# An antibody Fv against a thioredoxin-dependent peroxiredoxin

A glutamine in a surface loop, able to both donate and accept hydrogen bonds, marks the site on this thioredoxin-dependent peroxiredoxin from the PVC group of bacteria. Glutamates, lysines and leucines share the site with it.

Target sequence: MFASSKNSSFPIGSAAPAVTAIDHNGDAIDLGEALSEKLSLVFFYPKAHTPGCTQQACSLRDAFSLLQEKGVQVFGVSSDSPKSQKSFRDKNALPYTLISDKKSVIANAFGKSRWSRHAYLFNQGVLIWKDTHGATASQGEEAIAALKALGLY

Starting Fv: VH: EVQLVQSGAEVKKPGASVKVSCKASGYTFPSLRIHWVRQAPGQGLEWIGGIQPVTGRTKYRRKFQGRVTMTADTSTSTVYMELSSLRSEDTAVYYCTRNGFLDGYIYLDYWGQGTLVTVSS VL: DVQVTQSPSSLSASVGDRVTITCRSSQSLLDSNGNNDLSWYLHKPGKAPQLLIYGASRRASGVPDRFSGSGSGTDFTLTISSLQPEDFATYYCLQNVYSLYTFGQGTKVEIK

In silico complex, binder last:
């Protein structure tokens, strides 16, 4: 049984959006293809280099070994430039991909404002869990708890 | 109980097309990928391709590219595989099968009963 | 494209025998998490294939513990520790790196 959603604009069971974006290295990424195979966590943060977003990203970094053991890919998304995302990634030793959504193409496809903190879990390109009240310091622990509640741990 | 139930045997002439159905039940159908695998007489198992029913994304073995089309109807929980320009060497039992998932591993956990397609003049 | 080759193509054995089947891949089957994208299946005439082993070494639910898998990277082994009458079948390895699937050619295990 999937967790119920409080926001019907991108409901559980939706296809991962077929949108193209730029990663922290400046390389194009087809998000639909990137999410199509493996269990994937996509988290959104309002602004790189701020305390709350740093806590969120570092929480996921600290949980990364457990997420990786369960086959979970991690993508961070914000409207920051590729250079700013790269700097944020390097400064905090983040082991996962950051995506630059400068024109809010990804945010719009998910039906969210660019300033909200959301987290989404996809399996084989299909949304199975979301949280529209995303955490900061506890985001990693909450991602692990979501996997357990879904029977994926 | 997860079940994949396939349509019945088909006899076709060379040059025709065949469309095999696979109806899924016992799980949230559109969330998991469905694959098609065949076995010709005296041969091993051969992967044909797969489809994700929600996204419509397909991947086909190169040998079948251009002759195979996979579609899904989420309202009836059914996947279809259509193989065109049939040849005698396409005579085989065709299976649908589901991607299972556990601890980051993906594999083929449930299989349909098989559909015999015979291509003869 | 990733190729997988099984050995032997066939073998004859008696009930109680230890049977070993190998599968060799042209490329490493390790993913970025260190997991091997290799599974083993049993197939009997007139029946659908049945999953035995996934992740190279993990037994699927309901599979007897006489079946075991081992290996990593490019070289993998399926072992049946004491062959039973119901184990006479054809065995296949399968790789699924990057959602492209390749079966080995199969190993037929026959009554001696």
């Amino acid at each position: 049984m999937f967790a119920s959603s409080k926001n019907s604009s991108f409901p559980i069971g939706s296809a991962a959006p077929a949108v193209t974006a730029i990663d922290h290295n400046g390389d194009a990424i087809d998000l639909g293809e990137a999410l199509s195979e493996k269990l994937s966590l996509v988290f959104f943060y309002p602004k790189a280099h701020t305390p709350g977003c740093t806590q969120q990203a570092c929480s996921l970094r600290d949980a990364f070994s457990l997420l990786q053991e369960k086959g979970v890919q991690v993508f961070g998304v914000s409207s920051d430039s590729p250079k700013s995302q790269k700097s944020f990634r390097d400064k905090n030793a983040l082991p996962y991909t950051l995506i630059s959504d400068k024109k809010s193409v990804i945010a719009n496809a998910f039906g969210k404002s660019r300033w909200s903190r959301h987290a989404y879990l996809f399996n084989q390109g299909v949304l199975i869990w979301k949280d529209t009240h995303g955490a900061t310091a506890s985001q990693g622990e909450e991602a692990i708890a979501a996997l357990k509640a879904l029977g994926l741990y | 109980e997860v079940q994949l139930v396939q349509s019945g045997a088909e006899v076709k002439k060379p040059g025709a097309s065949v469309k095999v159905s696979c109806k899924a039940s016992g799980y949230t159908f559109p969330s998991l990928r469905i694959h098609w695998v065949r076995q010709a007489p005296g041969q091993g198992l051969e992967w044909i391709g797969g489809i994700q029913p929600v996204t419509g994304r397909t991947k086909y073995r190169r040998k079948f590219q251009g002759r195979v089309t996979m579609t899904a109807d989420t309202s009836t929980s059914t996947v279809y595989m259509e193989l065109s320009s049939l040849r005698s060497e396409d005579t085989a039992v065709y299976y649908c099968t589901r991607n299972g998932f556990l601890d980051g591993y993906i594999y083929l956990d449930y299989w349909g009963q098989g559909t015999l397609v015979t291509v003869s003049s | 494209d990733v190729q997988v080759t099984q050995s032997p193509s066939s073998l004859s054995a008696s009930v109680g025998d230890r049977v070993t089947i190998t599968c060799r891949s042209s490329q490493s089957l390790l993913d970025s998490n260190g997991n091997n994208d290799l599974s083993w299946y049993l197939h009997k005439p007139g029946k659908a294939p049945q999953l035995l082993i996934y992740g190279a070494s993990r037994r699927a639910s309901g599979v007897p513990d006489r079946f075991s898998g081992s290996g990593s990277g490019t070289d993998f082994t399926l072992t049946i520790s004491s062959l039973q009458p119901e184990d006479f079948a054809t065995y296949y390895c399968l790789q699924n790196v990057y959602s492209l699937y390749t079966f080995g050619q199969g190993t037929k295990v026959e009554i001696k």

Binding was never measured, and all structures and outcomes here are computed predictions. Numbering is sequential along each chain. Binder residues are marked VH or VL, and unmarked residues belong to the target.

In the starting design, which is the first running best, VH Arg33 touches the loop glutamine, Gln124, and forms a salt bridge with Glu37. VH Arg57 and VH Lys59 pair with Glu33, VH Asp103 with Lys70, and VL Asp31 with Lys38.

## The Gln124 loop and neighboring glutamates

The first mutant combines VH serine 31 to tyrosine with VH leucine 32 to glutamine and is predicted to bind worse. Both original CDR-H1 residues only graze Asn123 and Gln124. The mutant cannot be placed reliably, so the effects of added bulk and added polarity remain unresolved.

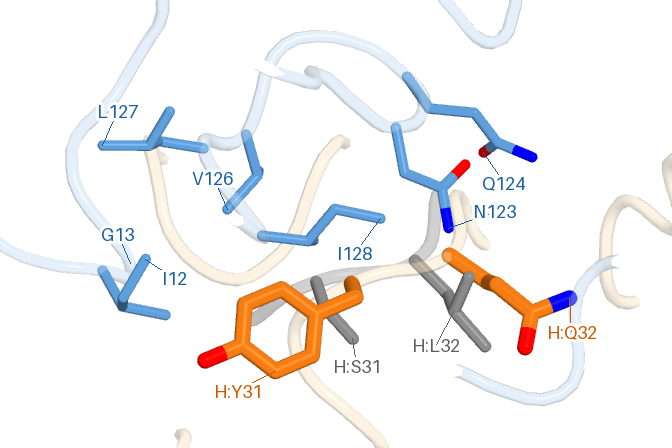
VH serine 31 to tyrosine and leucine 32 to glutamine near Asn123 and Gln124, with old side chains gray, new ones orange and target residues blue. The close-ups each come from a single predicted structure, whose polar contacts are dashed; some don't hold up in repeat predictions, and the text doesn't count them.

VH glutamine 52 to asparagine, in CDR-H2, is predicted to destabilize the complex. The glutamine just reaches Gln124 and Val126, and the mutant has no dependable pose. An amide one methylene shorter may fall out of reach.

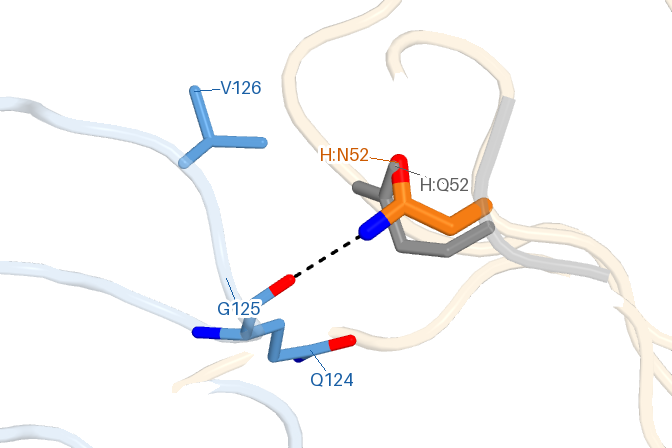
VH glutamine 52 to asparagine beside Gln124 and Val126.

Pairing VH glutamine 52 to asparagine with VH asparagine 99 to glutamate also gives worse predicted binding. VH Asn99, in CDR-H3, lightly touches Gln124. The new contacts are uncertain, but glutamate does not rescue the shortened amide.

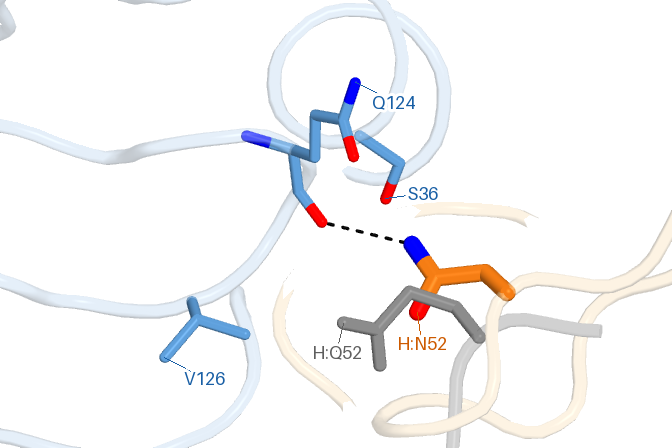
VH glutamine 52 to asparagine with Ser36, Gln124 and Val126.

With VH valine 54 to leucine and VH arginine 57 to serine, the Fv is predicted to bind worse. In CDR-H2, the valine rests against Ala15 and Val126, while the arginine meets Gly32 and Glu33. No clear pose emerges, although serine's inability to form the Glu33 salt bridge is a plausible cost.

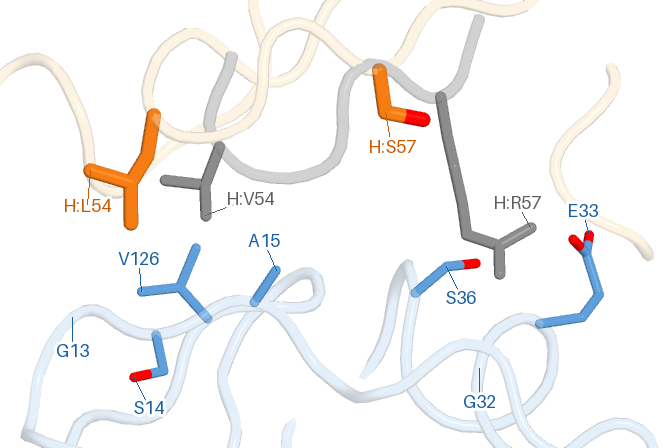
VH valine 54 to leucine and arginine 57 to serine near Ala15, Glu33 and Val126.

VH glutamine 52 to tyrosine is predicted to destabilize the complex. Light contact with Gln124 and Val126 gives way to an uncertain arrangement. Since both a shorter amide and a large ring fare poorly, this position may need slender reach.

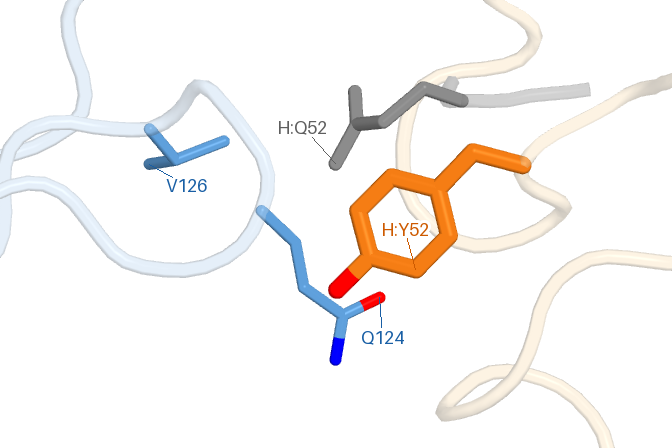
VH glutamine 52 to tyrosine beside Gln124 and Val126.

A mutant carrying VH glutamine 52 to methionine and VL serine 99 to lysine is predicted to bind worse. The CDR-L3 serine hydrogen bonds to Glu37. Lysine could in principle pair with that acid, but the pose is too doubtful to show this or to implicate either mutation.

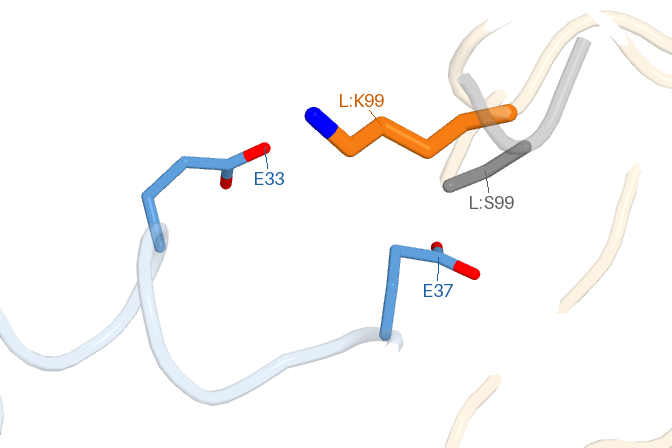
VL serine 99 to lysine near Glu33 and Glu37, overlaid on the earlier design's pose.

Predicted binding worsens with VH asparagine 99 to phenylalanine. The asparagine brushes Gln124, whereas the ring cannot be located with confidence. These polar surroundings may suit a large hydrophobic group poorly.

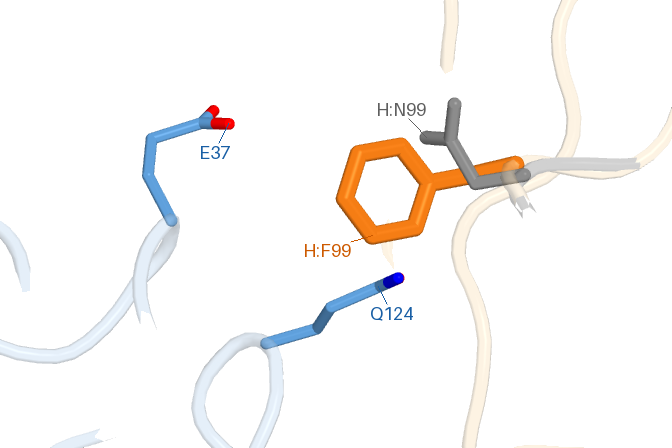
VH asparagine 99 to phenylalanine near Glu37 and Gln124, overlaid on the earlier design's pose.

## Lys70 and the CDR-H1 rim

Together, VH aspartate 103 to tyrosine and VL asparagine 33 to glycine are predicted to destabilize the complex. The CDR-H3 aspartate pairs with Lys70, and the CDR-L1 asparagine lies against Gln68 and Gly71. The mutant's geometry is unsettled, and losing either the charge or the packing could be responsible.

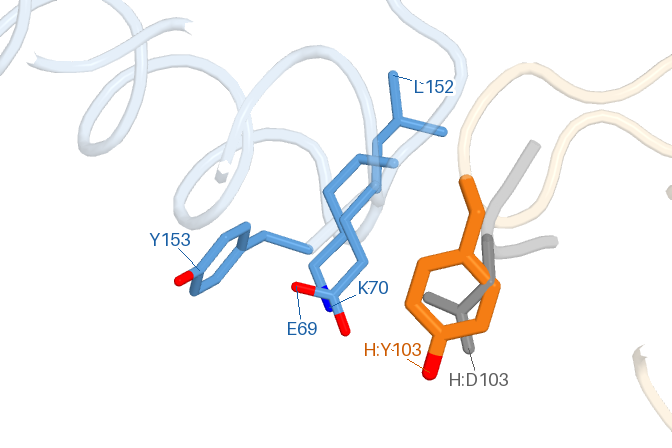
VH aspartate 103 to tyrosine near Lys70, Leu152 and Tyr153.

The combination of VH threonine 28 to aspartate and VH leucine 32 to isoleucine is predicted to bind worse. The threonine has no lasting target contact, the leucine only skims Asn123 and Gln124, and the mutant lacks a trustworthy pose. Contacts do not explain this result. The starting design remains the running best.

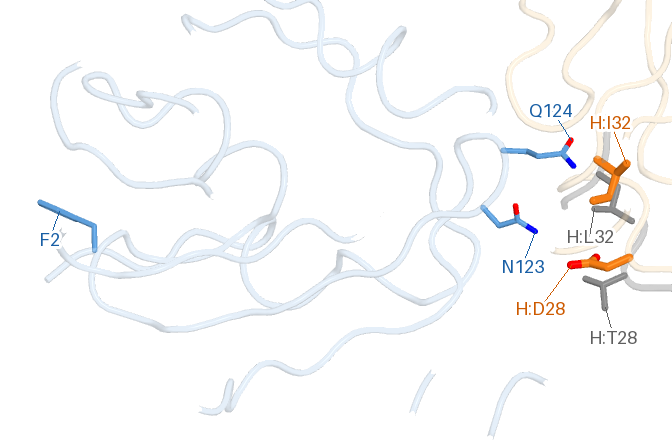
VH threonine 28 to aspartate and leucine 32 to isoleucine with Phe2, Asn123 and Gln124.

## Between Leu39 and Gln124

With VH isoleucine 106 to tyrosine, the Fv is predicted to bind far better, and this mutant becomes the running best. The CDR-H3 isoleucine scarcely reaches Glu37. Tyrosine packs against Lys38 and Gln124 and hydrogen bonds to Asn123 and the Leu39 backbone. Its ring and hydroxyl probably help by bridging two separate stretches of the target. Elsewhere, VH Gln52 settles against Gln124, although VH Arg33 loses its salt bridge to Glu37.

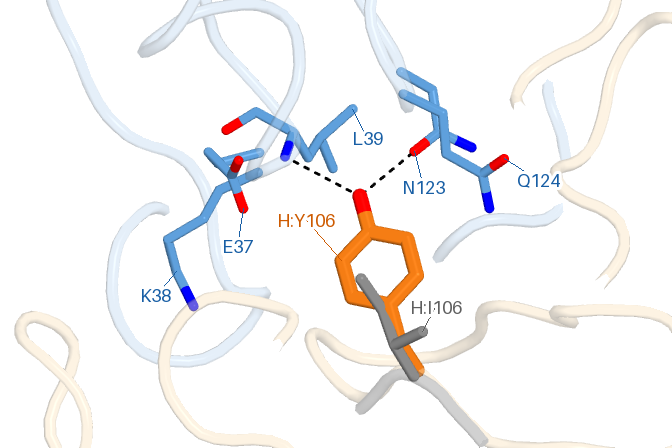
VH isoleucine 106 to tyrosine among Lys38, Leu39, Asn123 and Gln124.

On this background, VH arginine 33 to lysine with VH glutamine 52 to asparagine is predicted to destabilize the complex greatly. Both original residues lean on Gln124, and the CDR-H1 arginine also hydrogen bonds to the Ser36 backbone. The mutant has no reliable placement. Asparagine is a suspect, given its earlier effect alone.

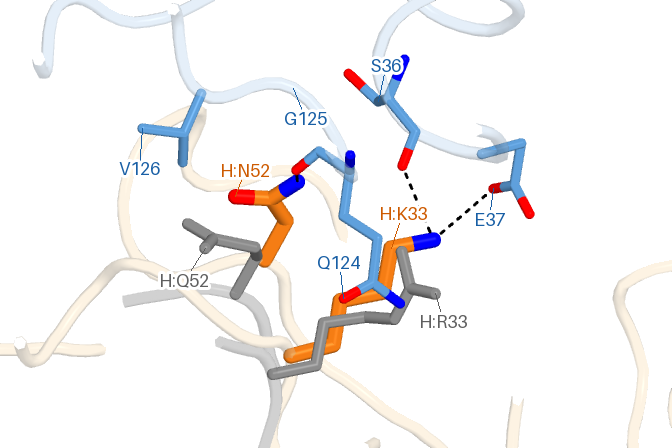
VH arginine 33 to lysine and glutamine 52 to asparagine near Ser36, Glu37 and Gln124.

VH arginine 33 to lysine with VH phenylalanine 101 to leucine is predicted to stabilize the complex, and both mutations are carried forward. Lysine gives up arginine's hydrogen bonds but still touches Gln124 and restores the Glu37 salt bridge. In CDR-H3, leucine contacts Leu39 and Leu152 as phenylalanine did. The restored charge pair may outweigh the loss of another between VL Asp31 and Lys38, though neither mutation is tested alone.

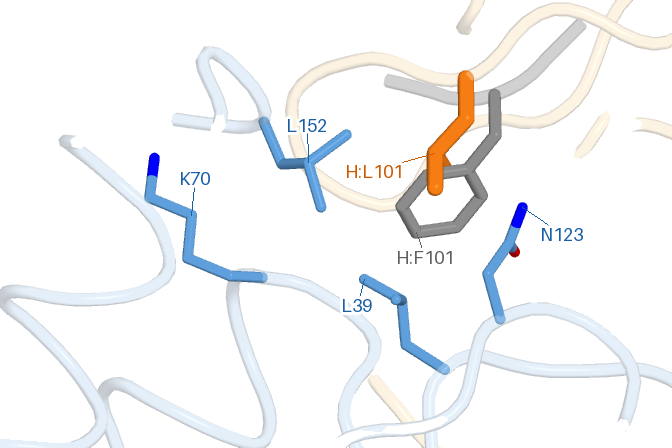
VH phenylalanine 101 to leucine beside Leu39 and Leu152.

## The C-terminal patch and the adjoining loop

Predicted binding is far worse with VH asparagine 99 to threonine and VH glycine 104 to tryptophan. Threonine keeps contact with Gln124 through packing and a backbone hydrogen bond. Where the CDR-H3 glycine hardly meets Lys70 and Gly71, tryptophan covers Leu39, Lys70, Leu152 and Tyr153. However, VH Gln52, VH Thr55 and VH Leu102 all lose packing, suggesting that the new contacts come at the expense of the wider fit.

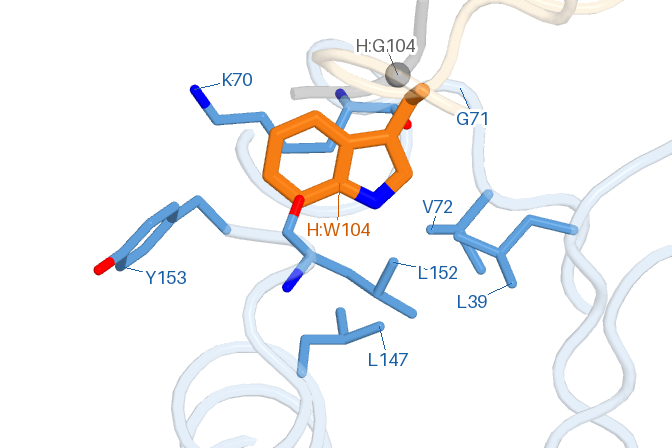
VH glycine 104 to tryptophan among Leu39, Lys70, Leu152 and Tyr153.

The mutant with VH serine 31 to glycine and VH leucine 102 to phenylalanine is predicted to bind better and becomes the running best. Glycine, like serine, stays at the margin of Asn123 and Val126. The CDR-H3 leucine touches only Leu152, whereas phenylalanine spreads across Gly151, Leu152 and Tyr153. VH Gln52 also gains a hydrogen bond to the Gln124 backbone. Broader hydrophobic packing is a likely benefit, but the glycine may contribute too.

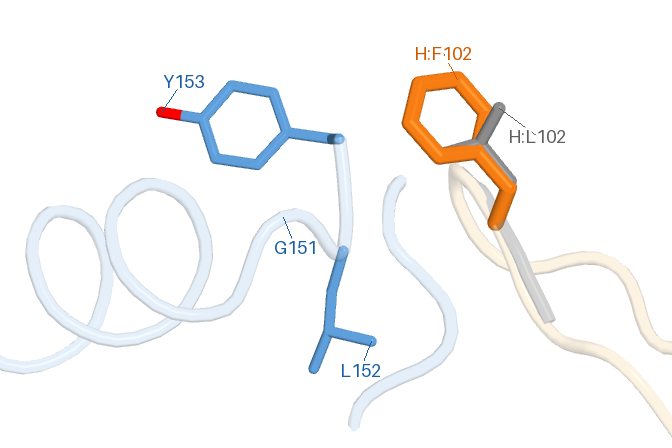
VH leucine 102 to phenylalanine beside Gly151, Leu152 and Tyr153.

VH aspartate 103 to tryptophan is predicted to destabilize the complex severely. Tryptophan retains the packing against Lys70 and Tyr153 and the backbone hydrogen bond with Leu152. It loses the Lys70 salt bridge, however, and VH Phe102 slips off Gly151 and Leu152. Charge and compactness appear to matter more here than surface area.

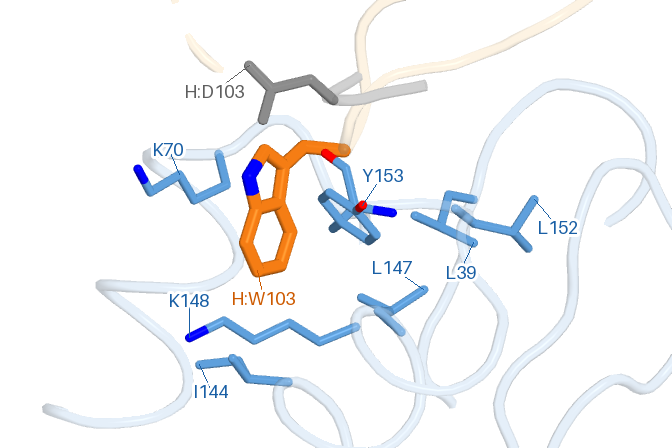
VH aspartate 103 to tryptophan near Lys70, Leu152 and Tyr153.

When VH glutamine 52 to asparagine accompanies VH tyrosine 107 to serine, the Fv is predicted to bind far worse. The glutamine engages the Gln124 backbone and Val126, while the tyrosine has no persistent target contact but might support CDR-H3. The mutant's pose is indeterminate, and either mutation could contribute.

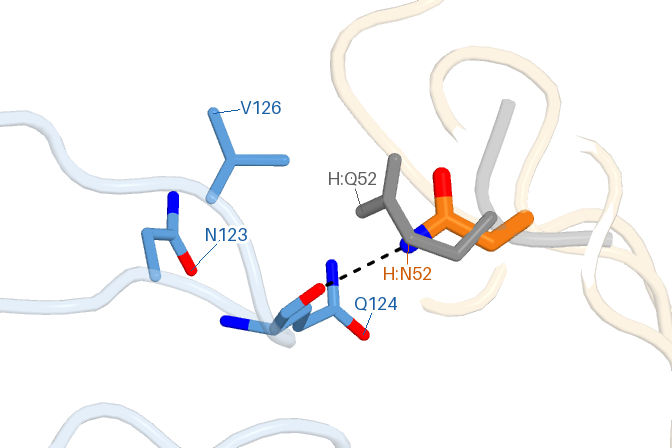
VH glutamine 52 to asparagine near Asn123, Gln124 and Val126.

VH leucine 101 to isoleucine with VH aspartate 103 to phenylalanine is predicted to destabilize the complex strongly. Isoleucine still meets Leu39 and Leu152, and phenylalanine keeps the aspartate's contacts except the Lys70 salt bridge. VL Ser99 also loses its packing against Glu37. The missing charge is a likely cause, since every mutant with an aromatic residue at VH 103 fares worse.

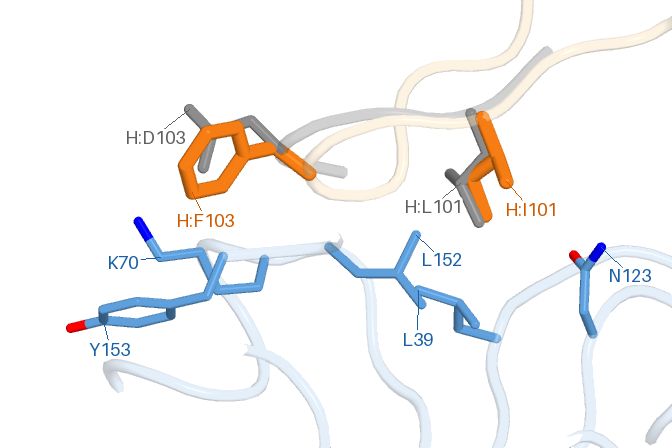
VH leucine 101 to isoleucine and aspartate 103 to phenylalanine near Leu39, Lys70 and Leu152.

## The whole interface

The best design overall carries VH Gly31, VH Lys33, VH Leu101, VH Phe102 and VH Tyr106, with VL unchanged. It has a confidently modelled interface and is predicted to bind far better than the start.

Final Fv: VH: EVQLVQSGAEVKKPGASVKVSCKASGYTFPGLKIHWVRQAPGQGLEWIGGIQPVTGRTKYRRKFQGRVTMTADTSTSTVYMELSSLRSEDTAVYYCTRNGLFDGYYYLDYWGQGTLVTVSS VL: DVQVTQSPSSLSASVGDRVTITCRSSQSLLDSNGNNDLSWYLHKPGKAPQLLIYGASRRASGVPDRFSGSGSGTDFTLTISSLQPEDFATYYCLQNVYSLYTFGQGTKVEIK

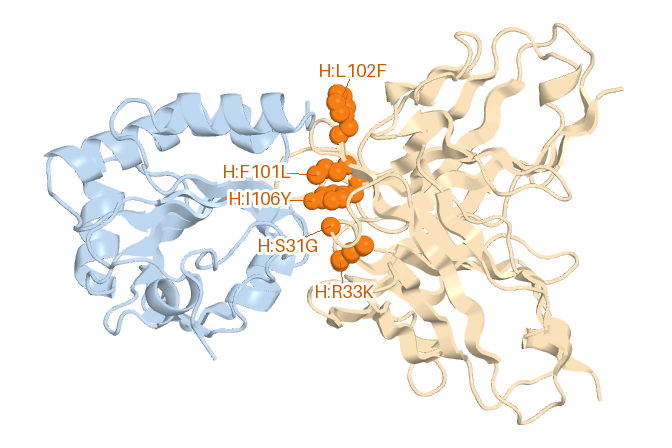
The final complex, with the target pale blue, the binder pale orange and side chains that differ from the start as orange spheres.

The predictions favor a binder that surrounds Gln124, with a tyrosine at VH 106 reaching Asn123 and the Leu39 backbone, a full-length glutamine at VH 52 and a small amide at VH 99. They favor hydrophobic side chains over Leu39 and the target's C-terminus, here VH Leu101 and VH Phe102. They also favor matched charges: basic residues at VH 33, 57 and 59 facing Glu33 and Glu37, and aspartate at VH 103 facing Lys70.

By the same predictions, the changes to avoid are a shorter or aromatic side chain at VH 52 and a ring at VH 99 or VH 103. Tryptophan at VH 104, tried only alongside another mutation, also calls for caution despite its extensive contacts.